# Fitting a nanobody to phosphoribosyl-AMP cyclohydrolase

A surface that mixes hydrophobic side chains, charges and exposed backbone poses an awkward problem: a binder has to cover the greasy parts while replacing the hydrogen bonds that polar groups made with water. This site on bacterial phosphoribosyl-AMP cyclohydrolase offered such a mixture, spread across an acidic N-terminal loop, the end of a helix and nearby strands.

Target sequence: MTHDEIDLERLVKFNSDGLVPAIVQDSTNNEVLMMAWMNLESLRLTLSSGRTWFYSRSRQELWAKGDTSGAIQEVMSLLYDCDGDTLLIKVIQRGSGACHTGNYSCFYRDLIADSKMAS

Starting nanobody: EVQLLESGGGLVQAGDSLRLSCAASGRPVSNYSMGWFRQAPGKEREFVAAISRLLDSTYYADSVKGRFTISRDNAKNTVYLQMNSLKPEDTAIYYCAASRAILLDDPDDESVYNYWGQGTQVTVSS

Here is the predicted structure of the unmutated complex.
């Protein structure tokens, strides 16, 4: 039995640490949900499983988004930018959301508004 | 969530042809890698055929190569299994399955498939 092969390294330019940033967007409403880092192995796992896998720089390990929380991100499309050094992954997000704080998107804190209150 | 409904099973004679259909609803069939499995009474469910989501690569169990053909019709949201030169050992319940996998590394591994139909009976008499 044979399997599909794709030469990802010809298309995607990983940085000097072997990483590429991935922006995750809700495919139904276009909300940007999160950004995380991927290496070649997490990208291959993302393709073979159809759900997002990332690389944790701090833990130096792979992780499958949603394994603990149930907030699995099913991949609908996977795009790369004109320079090939950034990915955009459009997903259907299952469960409660992308953020460990319970928010649907990780981008909920307003830097400008919060800076004014700290003055 | 995709839902799968198999049809086209029945009783046929050895040497006959039969086409199974797997109609998808809820999601487009083009969003999935698709497979067919079968289970004869008292036996383990076994792989029959698969078609990958990204490349439309087709895969077949050795026992059906040259006789069975898997195809996908995205406009009808349906996957087919054309079964030619049927044999009594092809008698089984045939299941359609869908996988989120974009690249289908292990098409014969049941754990790769996330959604399953209820099955359709194929009986081949001698």
């Amino acid at each position: 039995m044979t399997h599909d092969e794709i030469d990802l390294e010809r298309l995607v330019k990983f940085n000097s640490d072997g990483l590429v940033p991935a922006i995750v967007q809700d495919s139904t409403n276009n909300e940007v949900l999160m950004m995380a880092w991927m290496n070649l192995e997490s990208l291959r796992l993302t393709l073979s499983s159809g759900r997002t896998w990332f690389y944790s720089r701090s833990r130096q390990e792979l992780w499958a988004k949603g394994d603990t929380s149930g907030a699995i991100q099913e991949v609908m499309s996977l795009l790369y930018d004109c320079d090939g050094d950034t990915l955009l992954i459009k997903v259907i997000q299952r469960g409660s959301g992308a953020c460990h704080t319970g928010n649907y998107s990780c981008f909920y804190r307003d830097l400008i508004a919060d800076s004014k209150m700290a003055s | 969530e995709v839902q799968l409904l198999e049809s086209g099973g029945g009783l046929v004679q050895a040497g006959d042809s039969l086409r199974l259909s797997c109609a998808a609803s809820g999601r487009p069939v083009s969003n999935y890698s698709m497979g067919w499995f079968r289970q004869a009474p008292g036996k383990e469910r076994e792989f029959v055929a698969a078609i990958s989501r990204l490349l439309d690569s087709t895969y077949y169990a050795d026992s059906v190569k040259g006789r069975f053909t898997i195809s996908r019709d995205n406009a009808k949201n349906t996957v087919y299994l054309q079964m030619n030169s049927l044999k009594p050992e092809d008698t089984a319940i045939y299941y359609c399955a869908a996988s989120r996998a974009i690249l289908l590394d292990d098409p014969d591994d049941e754990s790769v498939y996330n959604y399953w139909g209820q099955g359709t009976q194929v009986t081949v008499s001698s």

All structures and binding outcomes here were computed, and none of these nanobodies was made or assayed. Residues are numbered sequentially along each chain, without an antibody numbering scheme.

Initially, the binder's CDR2 loop hydrogen-bonded to target D4 through S52, S57 and Y59, while its CDR3 loop lay against target L47. A script chose substitutions and applied them to the best design so far, called the template.

## N31D

Predicted binding was unchanged by N31D in CDR1. Asparagine and aspartate both only grazed target M76, so the added charge had no evident partner. The substitution was not kept.

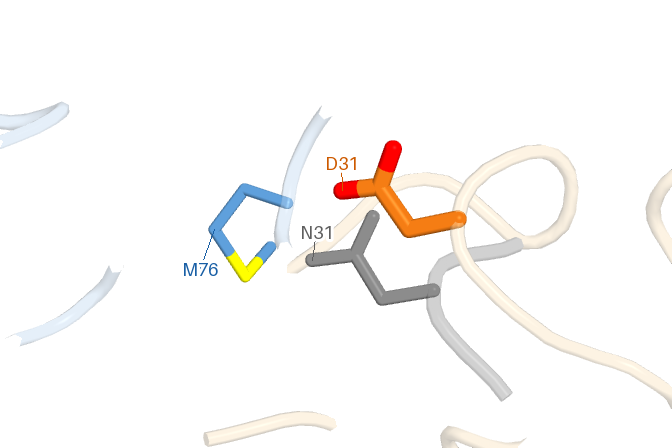
N31D near target M76, with the old side chain in gray, the new one in orange and target residues in blue. Only one of the repeated predictions is pictured each time, with dashes for its possible hydrogen bonds; the text follows the consensus of the predictions, so the two can differ.

## I102F

The CDR3 substitution I102F was predicted to be harmless, and the template stayed as it was. Phenylalanine reproduced isoleucine's backbone hydrogen bond with target L47 and its packing against L47 and V75. Elsewhere, binder E1 formed a salt bridge with target R94 and binder A101 met target S49, without evident benefit.

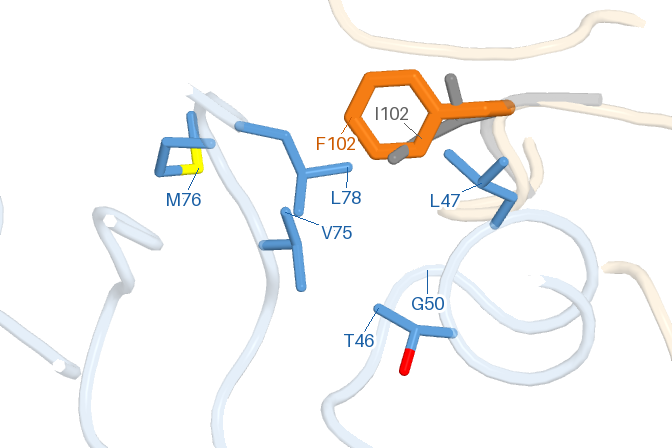
I102F among target L47, V75 and M76.

## R53Y

With R53Y in CDR2, predicted affinity was lower, so arginine stayed. It had hydrogen-bonded to the backbone of target V75 and M76. The candidate could not be placed reliably, but tyrosine was plausibly a poor replacement for a flexible side chain with several hydrogen-bond donors.

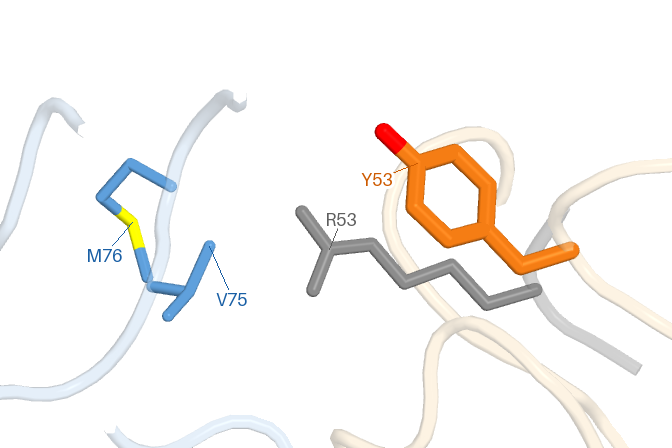
R53Y beside target V75 and M76.

## D105E

Lengthening a CDR3 acid with D105E left predicted binding unchanged. Aspartate had skimmed target H3, D4 and S48, whereas glutamate rested against H3 and S48. The closer contact did not earn it a place in the template.

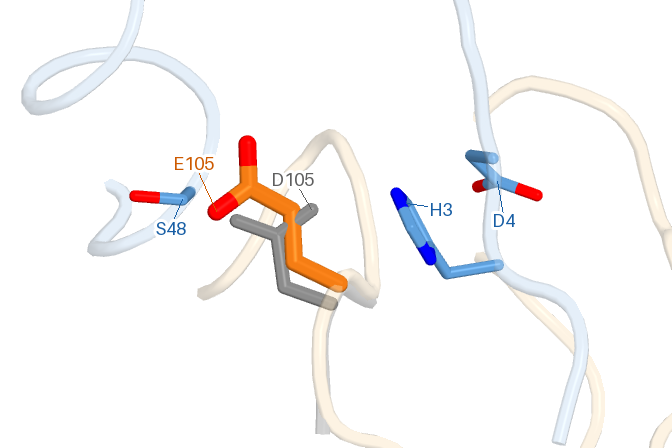
D105E with target H3, D4 and S48.

## R27H+L104Y

Predicted binding was greatly reduced by R27H+L104Y, and the pair was discarded. In the template, CDR1's R27 lightly touched target I92, and the backbone of CDR3's L104 hydrogen-bonded to target D4. With no dependable structure for the candidate, neither substitution could be singled out.

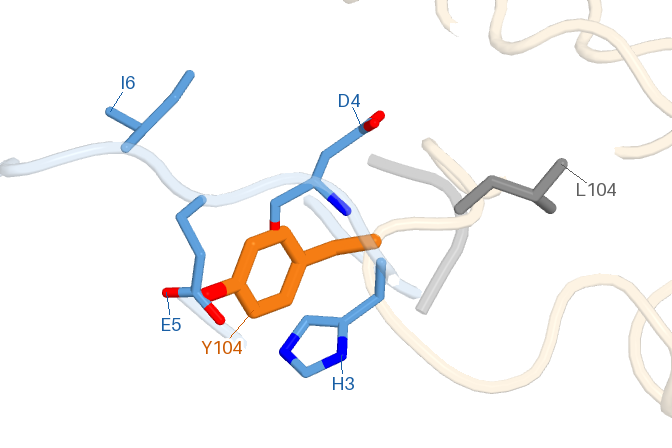
L104Y laid onto the earlier design's pose, near target H3, D4, E5 and I6.

## R27Q+Y59G

The pair R27Q+Y59G was predicted to be harmful and was dropped. Binder Y59 had leaned on target T2 and hydrogen-bonded to both the backbone and side chain of D4, which glycine could not reproduce. That loss was a plausible cause, although R27 changed too and the new binding geometry was uncertain.

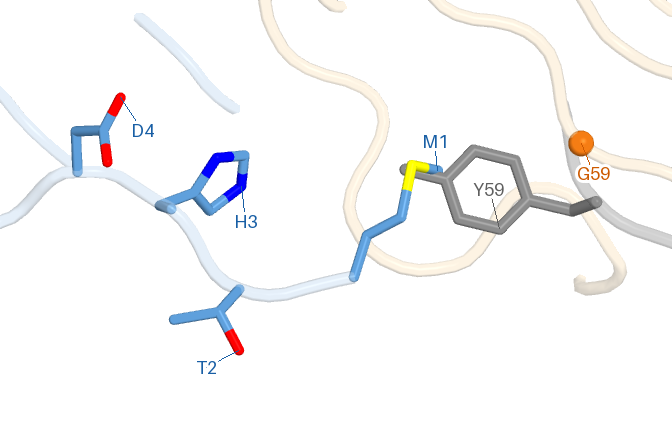
Y59G beside target M1, T2, H3 and D4.

## L104H

On its own, L104H gave lower predicted affinity, and leucine remained. Its hydrogen bond to target D4 came from the backbone, which histidine also has, so that contact did not explain the result. Histidine may have disturbed the loop's shape, but no reliable pose was available to check.

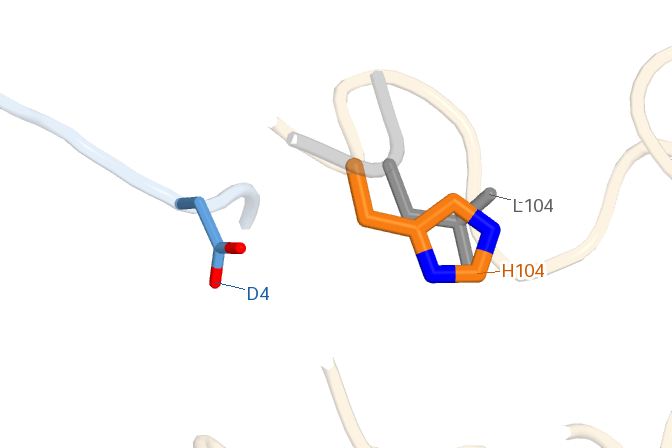
L104H next to target D4.

## R100I+I102F

Predicted binding was improved by R100I+I102F, which became the template. Binder R100 had lain against target E74; isoleucine kept that contact and also reached G50. F102 preserved the contacts with target L47 and V75. Elsewhere, binder E1 paired with target R94, while binder N31 and L54 met target M76 and I6, respectively.

Because I102F alone had been neutral, the gain pointed to R100I, either by itself or together with the phenylalanine. A compact, branched hydrophobe may have fitted beside the target's glycine better than a long, charged side chain.

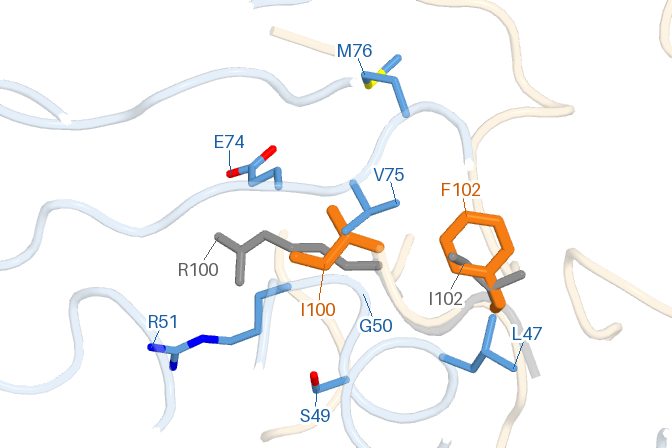
R100I+I102F against target L47, G50, E74 and V75.

## N31V+A101S

The candidate carrying N31V+A101S had lower predicted affinity and was set aside. Valine retained asparagine's contact with target M76, while serine traded alanine's packing against target S49 for a hydrogen bond to the S48 backbone. Despite new contacts elsewhere, binder L103 lost its backbone hydrogen bond with target L47, suggesting an unfavorable shift in CDR3. The two substitutions' effects could not be separated.

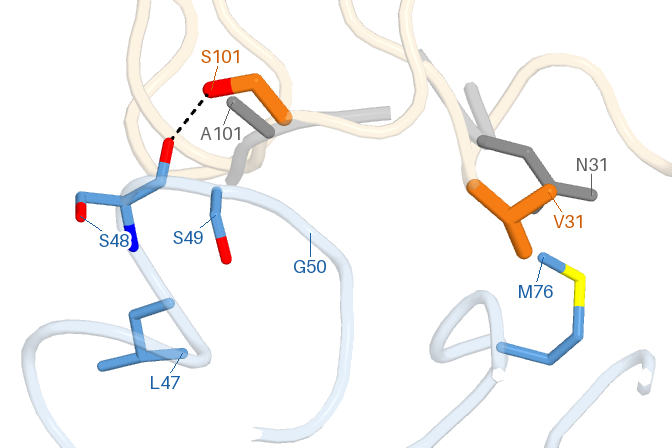
N31V+A101S with target L47, S48, S49 and M76.

## Y32F

Removing a CDR1 hydroxyl through Y32F was predicted to be helpful, and this candidate became the template. Neither ring made steady contact with the target. Some interactions even disappeared, including binder R53's hydrogen bond to the target V75 backbone, so the contacts did not explain the gain.

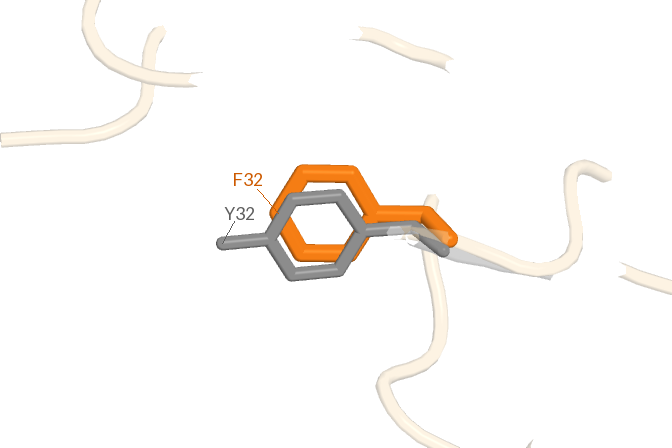
Y32F, with no target residue close enough to draw.

## L104F

Predicted affinity held level with L104F, which was not adopted. In this template, leucine only brushed target T2, H3 and D4, and phenylalanine was similarly loose against H3 and D4. The position may have tolerated a nonpolar ring better than histidine's polar one, although the templates differed.

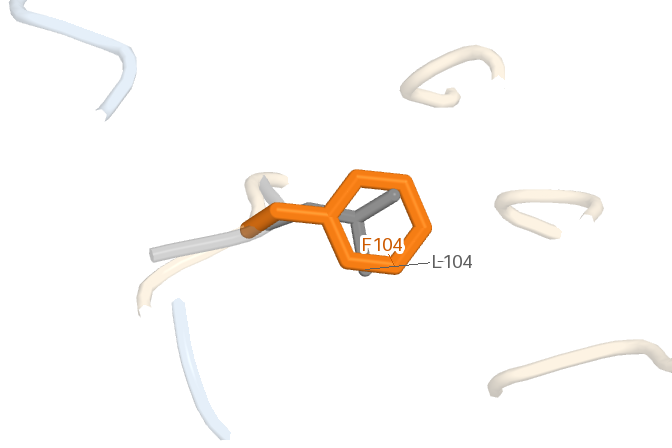
L104F, with no target residue within drawing distance.

## I100A

Trimming the side chain with I100A reduced predicted binding, so isoleucine stayed. Alanine still touched target G50 and E74, but probably filled the space less fully. Binder L55 also lost contact with target I6, and new hydrogen bonds from binder Y115 to target E74 and R94 evidently did not compensate.

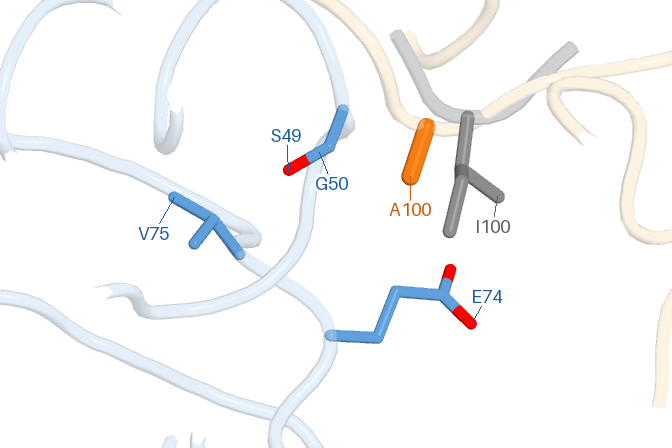
I100A near target S49, G50, E74 and V75.

## L55M

In CDR2, L55M was predicted to be harmless but was not carried forward. Leucine had nestled against target D4 and I6, whereas methionine made only glancing contact with E5. Binder L103 also exchanged contact with target I6 for S48. The packing at position 55 appeared dispensable.

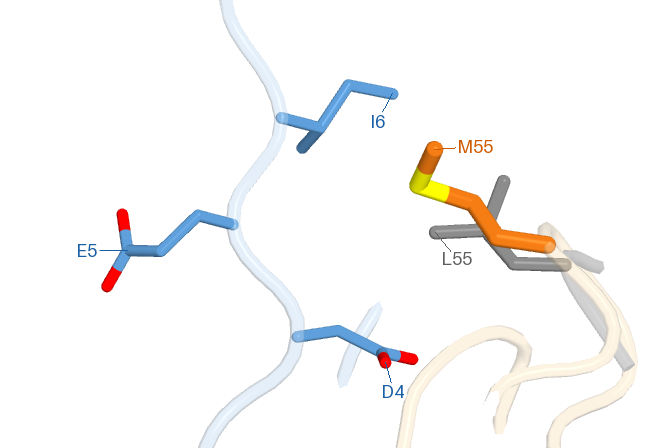
L55M beside target D4, E5 and I6.

## D105H

D105H left predicted binding unchanged, and the template kept aspartate. Histidine settled against target H3 and S48, where aspartate had only skirted M1, T2 and S48. As with glutamate, more contact here brought no evident advantage.

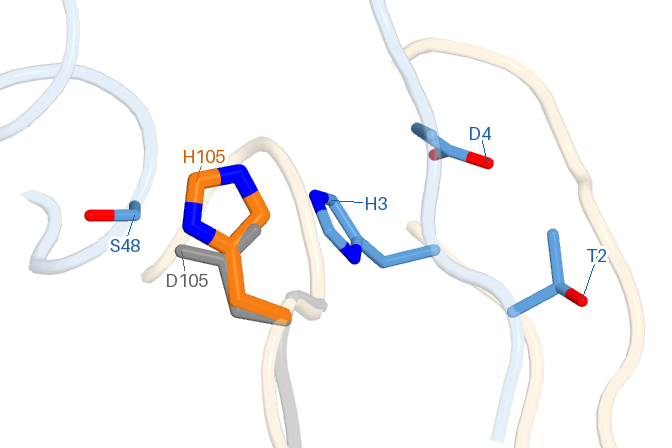
D105H with target T2, H3, D4 and S48.

## R27Y

Predicted affinity was far lower with R27Y, so arginine was retained. In this template, R27 formed a salt bridge with target E74 and lay against M76, despite the like charge of target R94 nearby. The candidate's pose was unresolved, but losing the charge pair was a likely cause. Both earlier candidates that replaced R27 had also lost ground, though each carried another substitution and their template lacked this bridge.

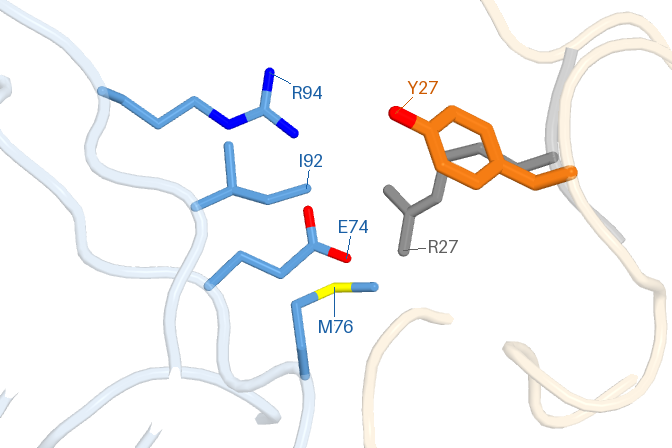
R27Y laid onto the earlier design's pose, near target E74, M76, I92 and R94.

## F102W+L103N

Together, F102W+L103N gave higher predicted affinity and were kept. Tryptophan preserved phenylalanine's contacts with target L47 and V75, extended along the strand to M76 and S77, and hydrogen-bonded to the V75 backbone. Its indole offered both a broader surface and an NH donor.

Binder L103 had touched target D4, I6 and L47 and shared a backbone hydrogen bond with L47. Asparagine instead sat against D4 and S48, bonding to the S48 backbone. Around target D4, binder L54 gained a contact and binder Y59 lost a hydrogen bond. Both substitutions plausibly satisfied exposed target backbone, but neither was tried alone.

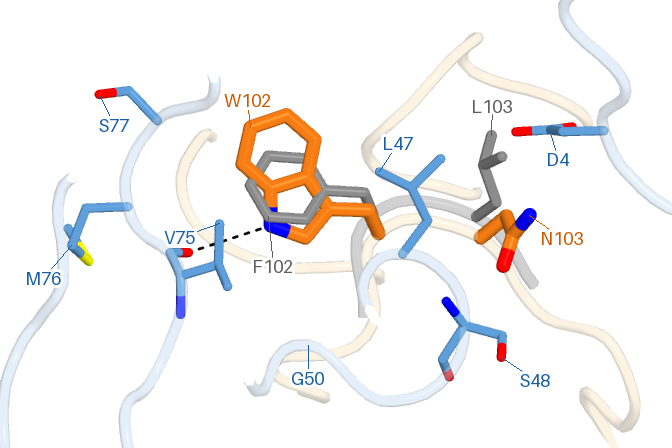
F102W+L103N against target D4, L47, S48, V75, M76 and S77.

## The resulting nanobody

The best design overall carried Y32F+R100I+I102W+L103N relative to the start. Its predicted affinity was far higher than the starting nanobody's, and its interface was modelled with moderate confidence.

Final sequence: EVQLLESGGGLVQAGDSLRLSCAASGRPVSNFSMGWFRQAPGKEREFVAAISRLLDSTYYADSVKGRFTISRDNAKNTVYLQMNSLKPEDTAIYYCAASIAWNLDDPDDESVYNYWGQGTQVTVSS

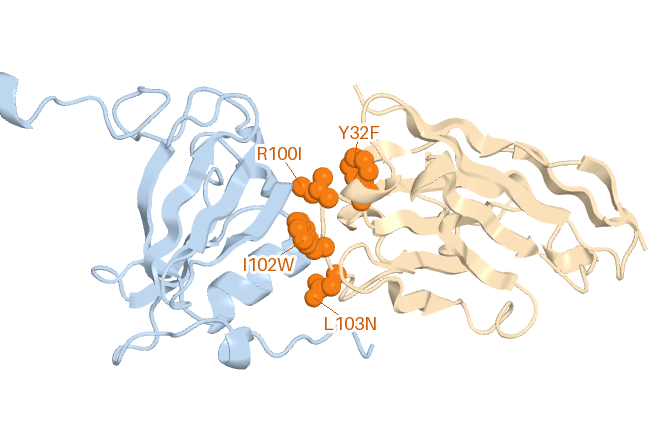
The whole final complex, with the target in pale blue, the binder in pale orange and side chains that differ from the start as orange spheres.

## What this target wanted from a binder

In CDR3, the predictions favored hydrophobic packing combined with hydrogen bonds to the target's backbone. Isoleucine suited binder position 100, beside target G50 and E74. Tryptophan at 102, spanning target L47 and the V75 to S77 strand, was favored together with asparagine at 103, facing target S48.

Around that core, the best design kept binder R27 opposite target E74, binder R53 at the target M76 backbone, and the small hydroxyl side chains of binder S52 and S57 at target D4. Phenylalanine was preferred to tyrosine at binder position 32, for unclear reasons, while the substitutions at 55 and 105 made little difference.

The predictions argued against replacing either of those arginines with tyrosine, shrinking I100 to alanine or putting histidine at 104. Y59G, A101S and L104Y also warranted caution, though each was seen only alongside another substitution.